# Minibinder design against a Cytophagales thioredoxin domain-containing protein

The starting design is an 87-residue minibinder that lays a β-sheet against a thioredoxin domain-containing protein from Cytophagales.

Target: MEKTQRKEKNIVAKLKAPTVLEVKWSVLEKLLNSNTDTTYIVNFWATWCGPCVKELPCFEELNRNYASQKVRIVLVSMDFVDDMEDRVVPMVERMKLKNTVWLLNEPDANSWIERVDANWSGALPATLIINTKQQKRVFYEKSLDYETLNRKLSYFVDE

Starting design: MLEIDGIKIKKDKKRISIQLGDIIAIARTFKTDDGKLYAKIIVHKIDDSPGFAGVKSIEVENEEEAIEVALEEAKKFKEKLDEKEKQ

The predicted pose of the binder on its target:
Amino acid sequence: MEKTQRKEKNIVAKLKAPTVLEVKWSVLEKLLNSNTDTTYIVNFWATWCGPCVKELPCFEELNRNYASQKVRIVLVSMDFVDDMEDRVVPMVERMKLKNTVWLLNEPDANSWIERVDANWSGALPATLIINTKQQKRVFYEKSLDYETLNRKLSYFVDE
Amino acid sequence: MLEIDGIKIKKDKKRISIQLGDIIAIARTFKTDDGKLYAKIIVHKIDDSPGFAGVKSIEVENEEEAIEVALEEAKKFKEKLDEKEKQ
């Protein structure tokens, strides 16, 4: 009986995707070097960044409108990792975010920020749009609205 | 919590929090593989102003220095904000 209950619990845990996935730089690095024909939108945000949070609905709308296309949106939280359960997860749930959410657990910010874009100061919000197979990328160190995002994405997806 | 000349400094759970008016600096220390100690510092304004957030890491000798560098980053951030408002 206990053995059966453990198996059922493990199956449910395997099927239940985490609201926020803690990742290291190497996971993001693989995305940036993927050589796939997928257009990734990587948005860097944090719960303590008011302008970042205000723009998150734009990425949710974009996700809905590009659902049938090779577009993937990844929201990368810059919150401290021990704030994940008390700040990041509750905000993701409260805002009903459907996009992939990563929390980047890389304490040494100096080791990776410039690898995203050489001119990035580390300021938030920041958004990278990249398609490595097409060799297209653009980086914004500023707030964006839906119209700007949508216009830029249409250029990437060759429609 | 320590408060001096309108600057509030609080340490809680290895987190250093400094408030300078409407500027907040939060720092945590970590060690790299070679044993050096760093402070990861987040500095932001509490209002909704775009582009007023930053993340950096600064090498420190101890937690007391982490407080000092976090305060300095908060002051630098305030100077940048004051200069933008004049433009």
């Amino acid at each position: 009986m206990e053995k059966t209950q453990r198996k059922e619990k493990n199956i449910v845990a395997k099927l239940k995707a985490p609201t926020v996935l803690e990742v290291k730089w190497s996971v993001l690095e693989k995305l940036l070097n993927s050589n796939t024909d997928t257009t990734y939108i990587v948005n860097f945000w944090a719960t303590w960044c008011g302008p970042c949070v205000k723009e998150l609905p734009c990425f949710e709308e974009l996700n809905r409108n590009y659902a049938s296309q090779k577009v993937r949106i990844v929201l990368v939280s810059m919150d401290f990792v021990d704030d994940m359960e008390d700040r990041v997860v509750p905000m993701v749930e409260r805002m009903k975010l459907k996009n992939t959410v990563w929390l980047l657990n890389e304490p040494d910010a100096n080791s990776w920020i410039e690898r995203v874009d050489a001119n990035w100061s580390g300021a938030l919000p920041a958004t990278l749009i990249i398609n490595t197979k097409q060799q297209k990328r653009v980086f914004y160190e500023k707030s964006l609205d839906y119209e700007t995002l949508n216009r830029k994405l249409s250029y990437f997806v060759d429609e | 919590m320590l408060e001096i000349d309108g600057i509030k400094i609080k340490k809680d759970k290895k987190r250093i929090s400094i408030q300078l008016g409407d500027i907040i600096a939060i720092a945590r220390t970590f060690k790299t593989d070679d044993g050096k100690l760093y402070a990861k510092i987040i500095v932001h304004k509490i209002d909704d102003s775009p582009g007023f957030a930053g993340v950096k890491s600064i090498e420190v000798e101890n937690e007391e220095e982490a407080i000092e560098v976090a305060l300095e980053e908060a002051k630098k951030f305030k100077e940048k904000l004051d200069e933008k408002e004049k433009q």

Binder A53 and V55 form backbone-to-backbone hydrogen bonds with target L124 and G122. Together with binder I42 and H44, they surround target W48, while binder I26, R28, K40 and I42 cover target F80. Binder S57 hydrogen-bonds to the target's P107–N110 stretch, and binder R15 and R28 form salt bridges at the target's D82/D83 patch.

All structures and binding effects here are computed, not measured.

## 1. I42R+S49D

I42R+S49D is predicted to make a worse binder. Binder I42 rests on target W48 and F80, while binder S49 only grazes target P51. The mutant cannot be placed reliably, so a cost from bringing charge to this aromatic surface is only a guess.

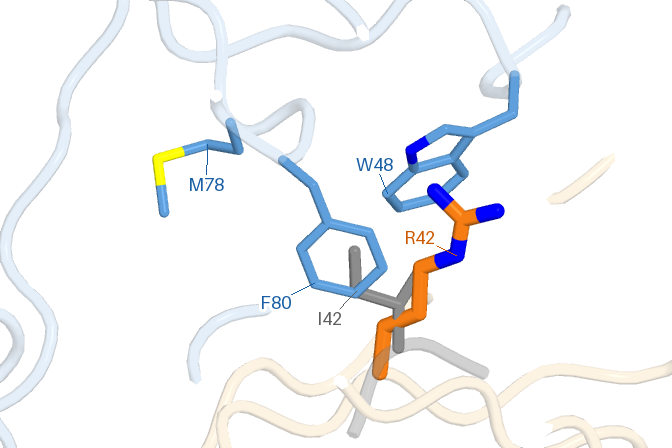
I42R near target W48, M78 and F80, with the old side chain gray, the new one orange and target residues blue. In every panel, a dashed line is a polar contact in that particular model; the description keeps to bonds found in a majority of the models.

## 2. F30K+F52L

Grafting F30K+F52L onto the starting design loosens its predicted grip. Binder F30 lies against target P107 and D108, and binder F52 brushes target L124. No dependable pose emerges. Losing the ring over the proline may matter, but the two changes cannot be separated.

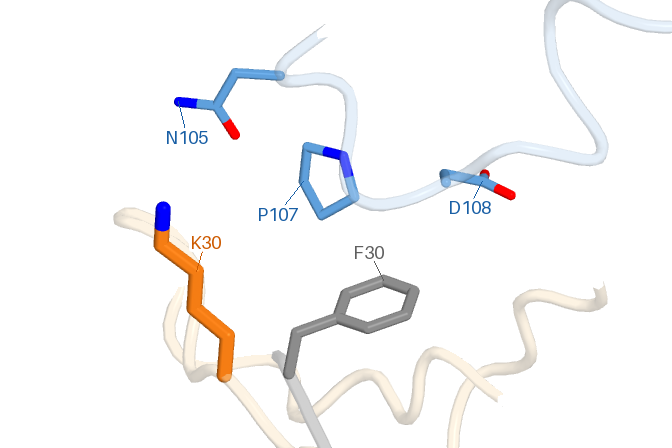
F30K beside target N105, P107 and D108.

## 3. V55L+S57M

The binder receives V55L+S57M, and predicted binding declines. Binder V55 contacts target W48 and M78, and binder S57 bonds to the backbone of target P107 and A109. Both replacements are larger, and methionine has no hydroxyl. Crowding or lost hydrogen bonds are plausible, though the mutant's placement is too uncertain to tell.

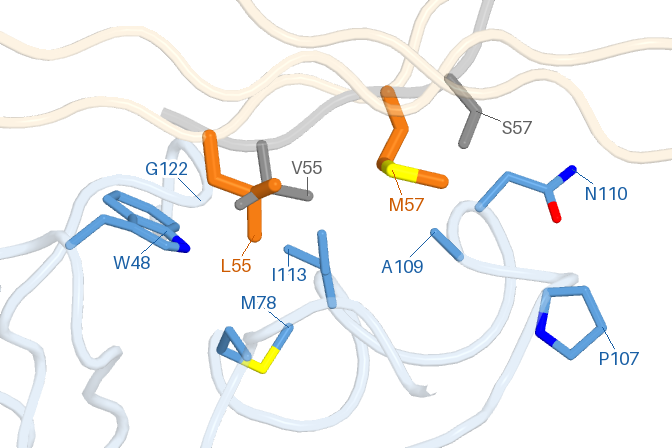
V55L+S57M among target W48, M78, P107, A109, N110, I113 and G122.

## 4. D48K+A53G

D48K+A53G is predicted to be about neutral. Binder position 48 gives up a salt bridge with target K54 and just reaches target G50. Binder G53 loses contact with target W48 but keeps the backbone bond to target L124. A new bond from binder K40 to the backbone of target E106 may compensate. The starting design remains the current lead.

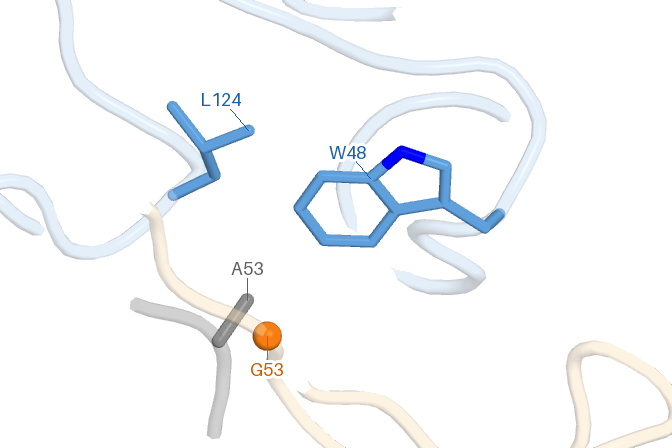
A53G with target W48 and L124.

## 5. Y38I+F52Q

Adding Y38I+F52Q greatly improves the modelled grip. Binder Y38 has no lasting target contact, whereas I38 sits against target D108. Binder Q52 replaces a glancing touch on target L124 with packing on target A123 and a hydrogen bond to the backbone of target E141, which a phenyl ring cannot supply. Binder K40 also gains a bond to the backbone of target M78. Either change could drive the gain, and both enter the current lead.

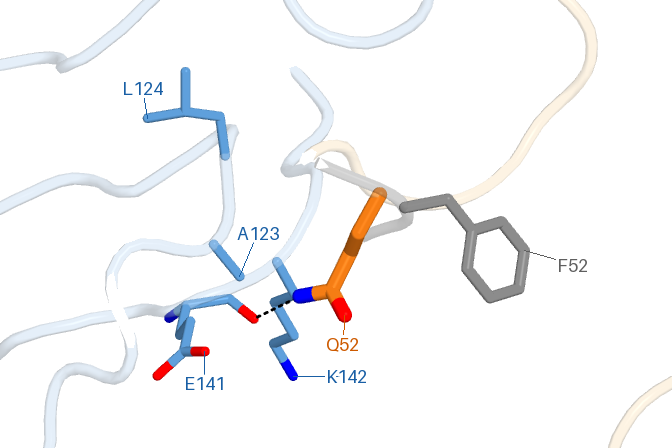
F52Q near target A123, L124, E141 and K142.

## 6. R28E+V55I

With R28E+V55I, the computed outcome is an improvement, and both changes are kept. Binder I55 retains target W48 and the backbone bond to target G122, trading target M78 and L124 for I113 in this model. Its extra carbon may fill this hydrophobic site better. Binder E28 still lies on target F80, but a salt bridge with target D82 becomes a like-charge approach. That makes I55 the likelier contributor, although no mutant isolates it.

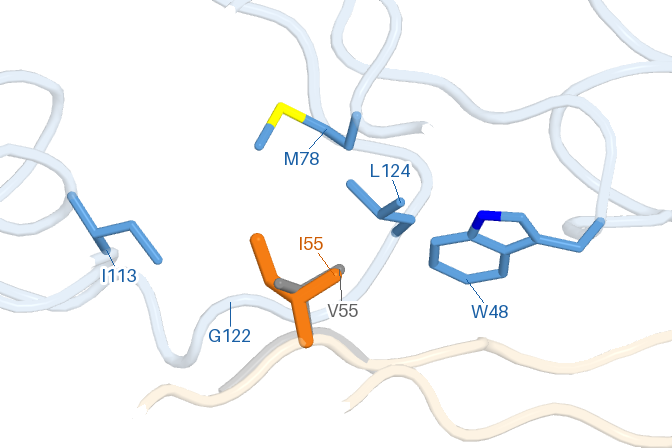
V55I among target W48, M78, I113, G122 and L124.

## 7. Q52W+S57Y

Q52W+S57Y is expected to bind worse than the current lead. Binder W52 loses the bond to target E141 and only skims target A123 and L124. Binder Y57 reaches target W112 and I113 but gives up serine's hydrogen bonds, while binder I55 loses target I113. The added aromatic packing apparently does not repay these losses.

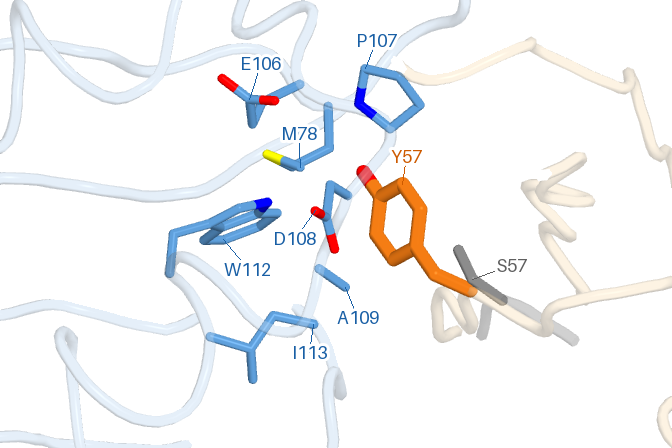
S57Y with target P107, D108, A109, W112 and I113.

## 8. Q52L+A53E

Putting Q52L+A53E on the current lead sharply weakens its predicted hold. Binder L52 keeps target A123 but lacks the amide that bonds to target E141. Binder E53 keeps target W48 and the backbone bond to target L124, losing target C49. These modest differences hardly explain so large a drop; partly burying a carboxylate may add to the cost.

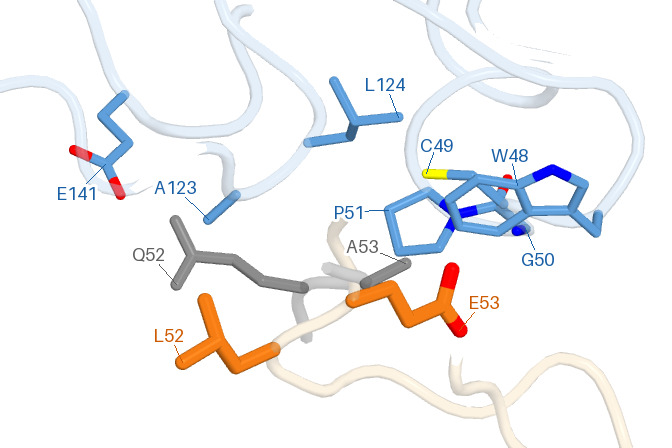
Q52L+A53E near target W48, C49, A123, L124 and E141.

## 9. F30W+Q52M

The changes are F30W+Q52M, and predicted binding falls steeply. Binder F30 spans target F80 and P107 in the current lead, but the larger W30 touches only P107. Binder M52 has no stable contact, forfeiting target A123 and E141. Poorer fit at either site could be responsible.

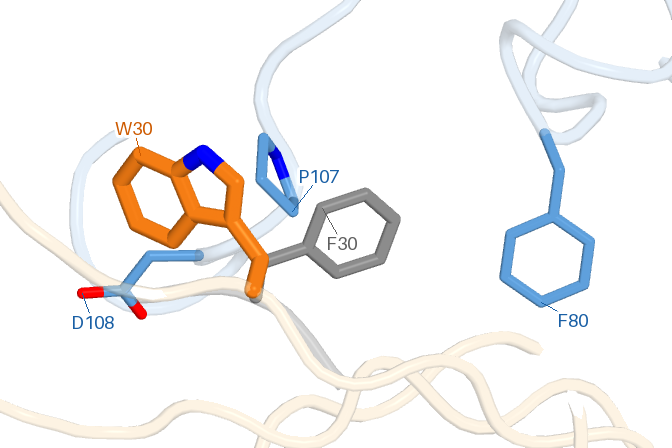
F30W beside target F80, P107 and D108.

## 10. R15K+S57Q

R15K+S57Q is modelled as a worse binder. Binder K15 keeps the salt bridge to target D83 and adds target D82 and F80. Binder Q57 bonds to the backbone of target E106 and D108 in place of serine's partners, and binder F30 and K40 both lose target P107. The longer side chain at 57 may shift the sheet away from that loop.

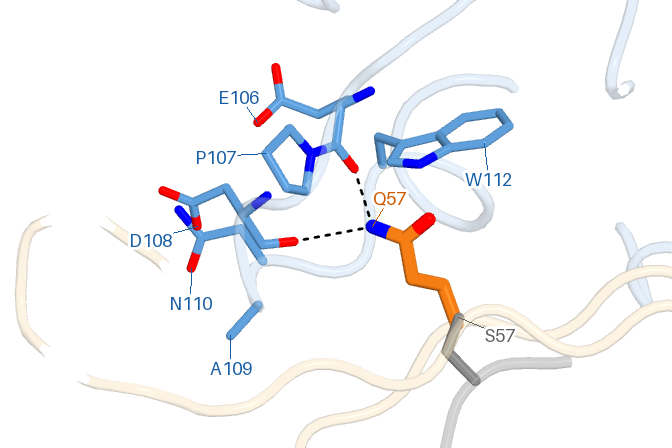
S57Q along target E106–N110 and W112.

## 11. I42R+Q52P

Grafting I42R+Q52P onto the current lead leaves its predicted grip about the same, so neither change is kept. Binder R42 still packs against target W48 and F80 and adds a salt bridge with target D83. Binder P52 makes no steady contact, and binder I26 and F30 lose target F80. Gains and losses may cancel. Arginine at 42, also present in mutant 1, can evidently be accommodated in this setting.

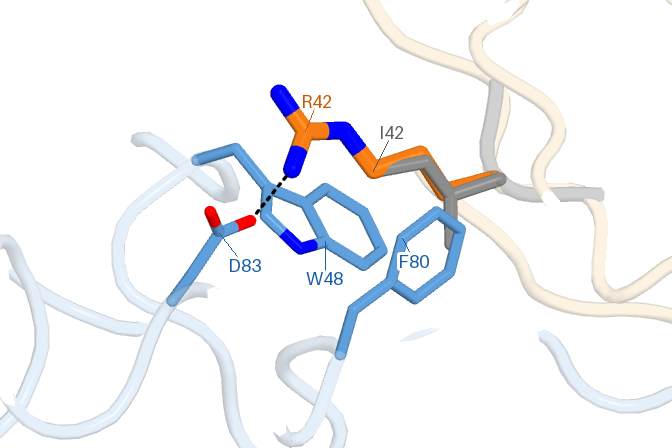
I42R with target W48, F80 and D83.

## 12. R15L+S57Y

The binder takes R15L+S57Y, and computed binding declines severely. Leucine cannot replace binder R15's salt bridge to target D83, and tyrosine puts a large ring where binder S57 bonds closely with target P107, A109 and N110. Both could hurt, but there is no trustworthy pose to show how.

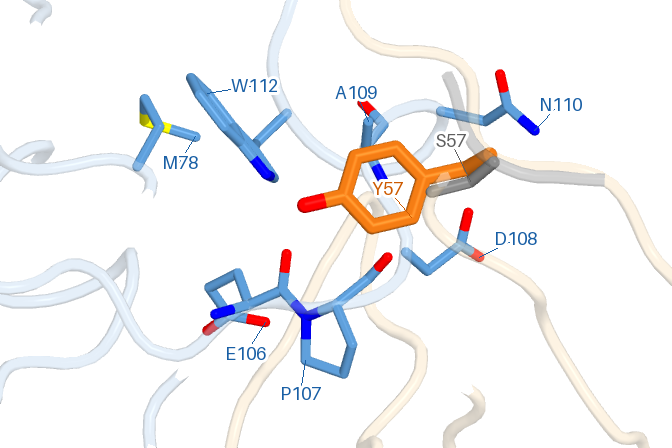
S57Y, with the mutant laid onto the earlier design's pose, near target M78, E106–N110 and W112.

## 13. E28W+K40V

E28W+K40V is predicted to bind far worse. Binder E28 and K40 both contact target F80, and K40 also touches target P107 and bonds to the backbone of target M78. The mutant finds no convincing placement. A bulky indole beside a branched valine might crowd this patch.

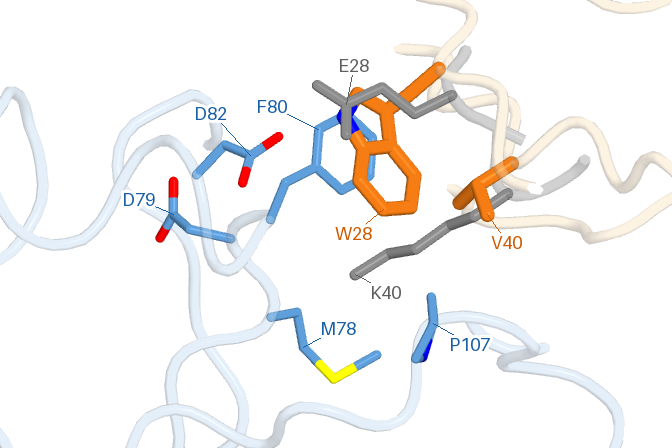
E28W+K40V around target M78, D79, F80, D82 and P107.

## 14. K40A+D48A

Adding K40A+D48A tightens the predicted grip, and this mutant becomes the current lead. Binder A40 keeps target F80 and P107 while dropping lysine's bond to target M78. Binder position 48 goes from resting on target G50 to grazing target P51.

Nearby, binder P50 now meets target P51 and S143, and binder G51 adds a backbone bond with target L124. Smaller side chains may let this loop settle closer, outweighing the lost contacts of binder A53 with target W48 and binder S57 with target P107. Each alanine's share is unknown.

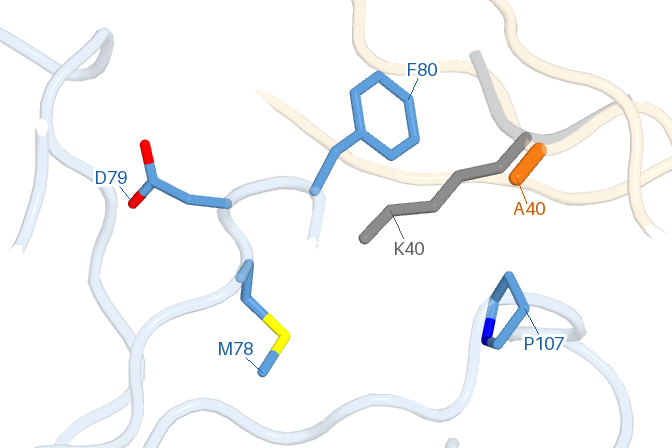
K40A near target M78, D79, F80 and P107.

## 15. S49D+A53G

With S49D+A53G, the expected result is weaker binding. Binder D49, like serine, hardly reaches target P51. Binder G53 keeps its backbone bond but loses target C49. The recently gained contacts of binder G51 with target L124 and binder P50 with target S143 also disappear, suggesting that added charge or flexibility unsettles the loop.

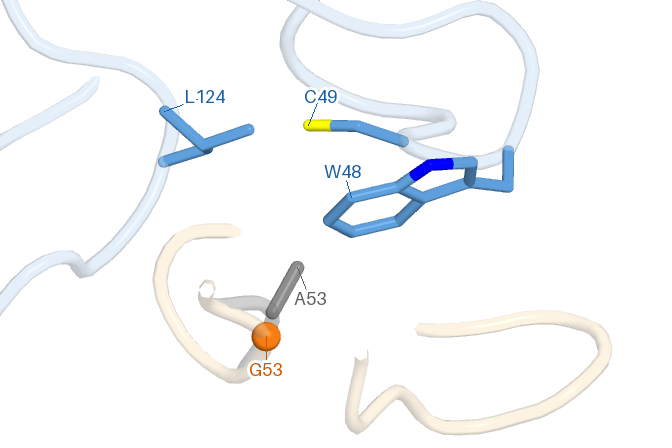
A53G beside target W48, C49 and L124.

## 16. E28Y+F30E

E28Y+F30E is computed to be a much poorer binder. Binder Y28 keeps target F80 and hydrogen-bonds to target D82, which looks favorable, but binder K14 loses its salt bridge to that aspartate. Binder E30 still touches target P107, though a carboxylate is probably a poorer partner for proline than a phenyl ring.

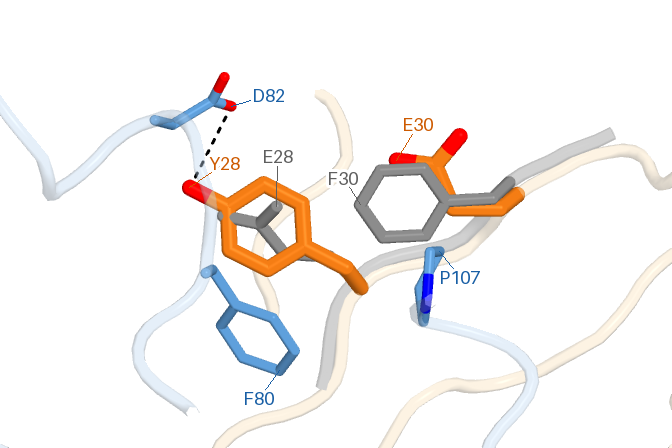
E28Y+F30E with target F80, D82 and P107.

## 17. E28Y+T32N

Grafting E28Y+T32N onto the current lead loosens its modelled hold. Binder Y28 stays on target F80, and binder N32, like threonine, only brushes target D108. Despite new contacts elsewhere with target W48 and F80, binder K14 again loses target D82, binder I26 loses target F80, and binder P50 loses target P51. Tyrosine may disturb its neighbors, and the steeper fall in mutant 16 suggests a further cost from F30E.

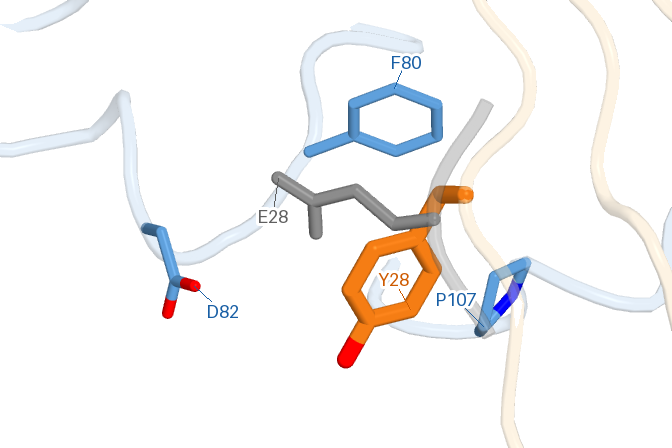
E28Y near target F80, D82 and P107.

## The final design and what the target favors

The best design is mutant 14, which carries R28E+Y38I+K40A+D48A+F52Q+V55I. It is predicted to bind far better than the start, with a confidently modelled interface.

Final design: MLEIDGIKIKKDKKRISIQLGDIIAIAETFKTDDGKLIAAIIVHKIDASPGQAGIKSIEVENEEEAIEVALEEAKKFKEKLDEKEKQ

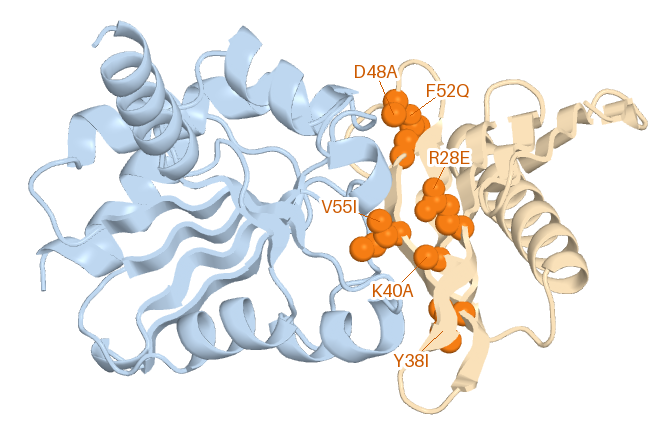
The whole final complex, with the target pale blue, the binder pale orange and side chains that differ from the start as orange spheres.

The predictions favor backbone pairing surrounded by compact hydrophobic side chains. Binder G51 and A53 bond to target L124. Binder I55 bonds to target G122 while filling the space among target W48, M78, A109, W112 and I113. Binder I26, A40, I42 and H44 cover target W48 and F80, with binder F30 on target P107 and binder I38 against target D108.

At the polar edges, the favored binder has a small hydrogen-bonding serine at 57, and positive K14 and R15 facing target D82 and D83. Binder Q52 and A48 arrive with predicted gains, but neither is a steady contact in the final model. Binder E28 is tolerated on target F80 despite the nearby target D82.

Since every change is tested in a pair, preferences at single positions remain inferences. On the binder, the predictions argue against enlarging S57, replacing F30 or R15, and placing aromatics at 28, acids at 49 or 53, or leucine, methionine or tryptophan at 52. They favor a close fit that preserves the backbone hydrogen bonds over added bulk.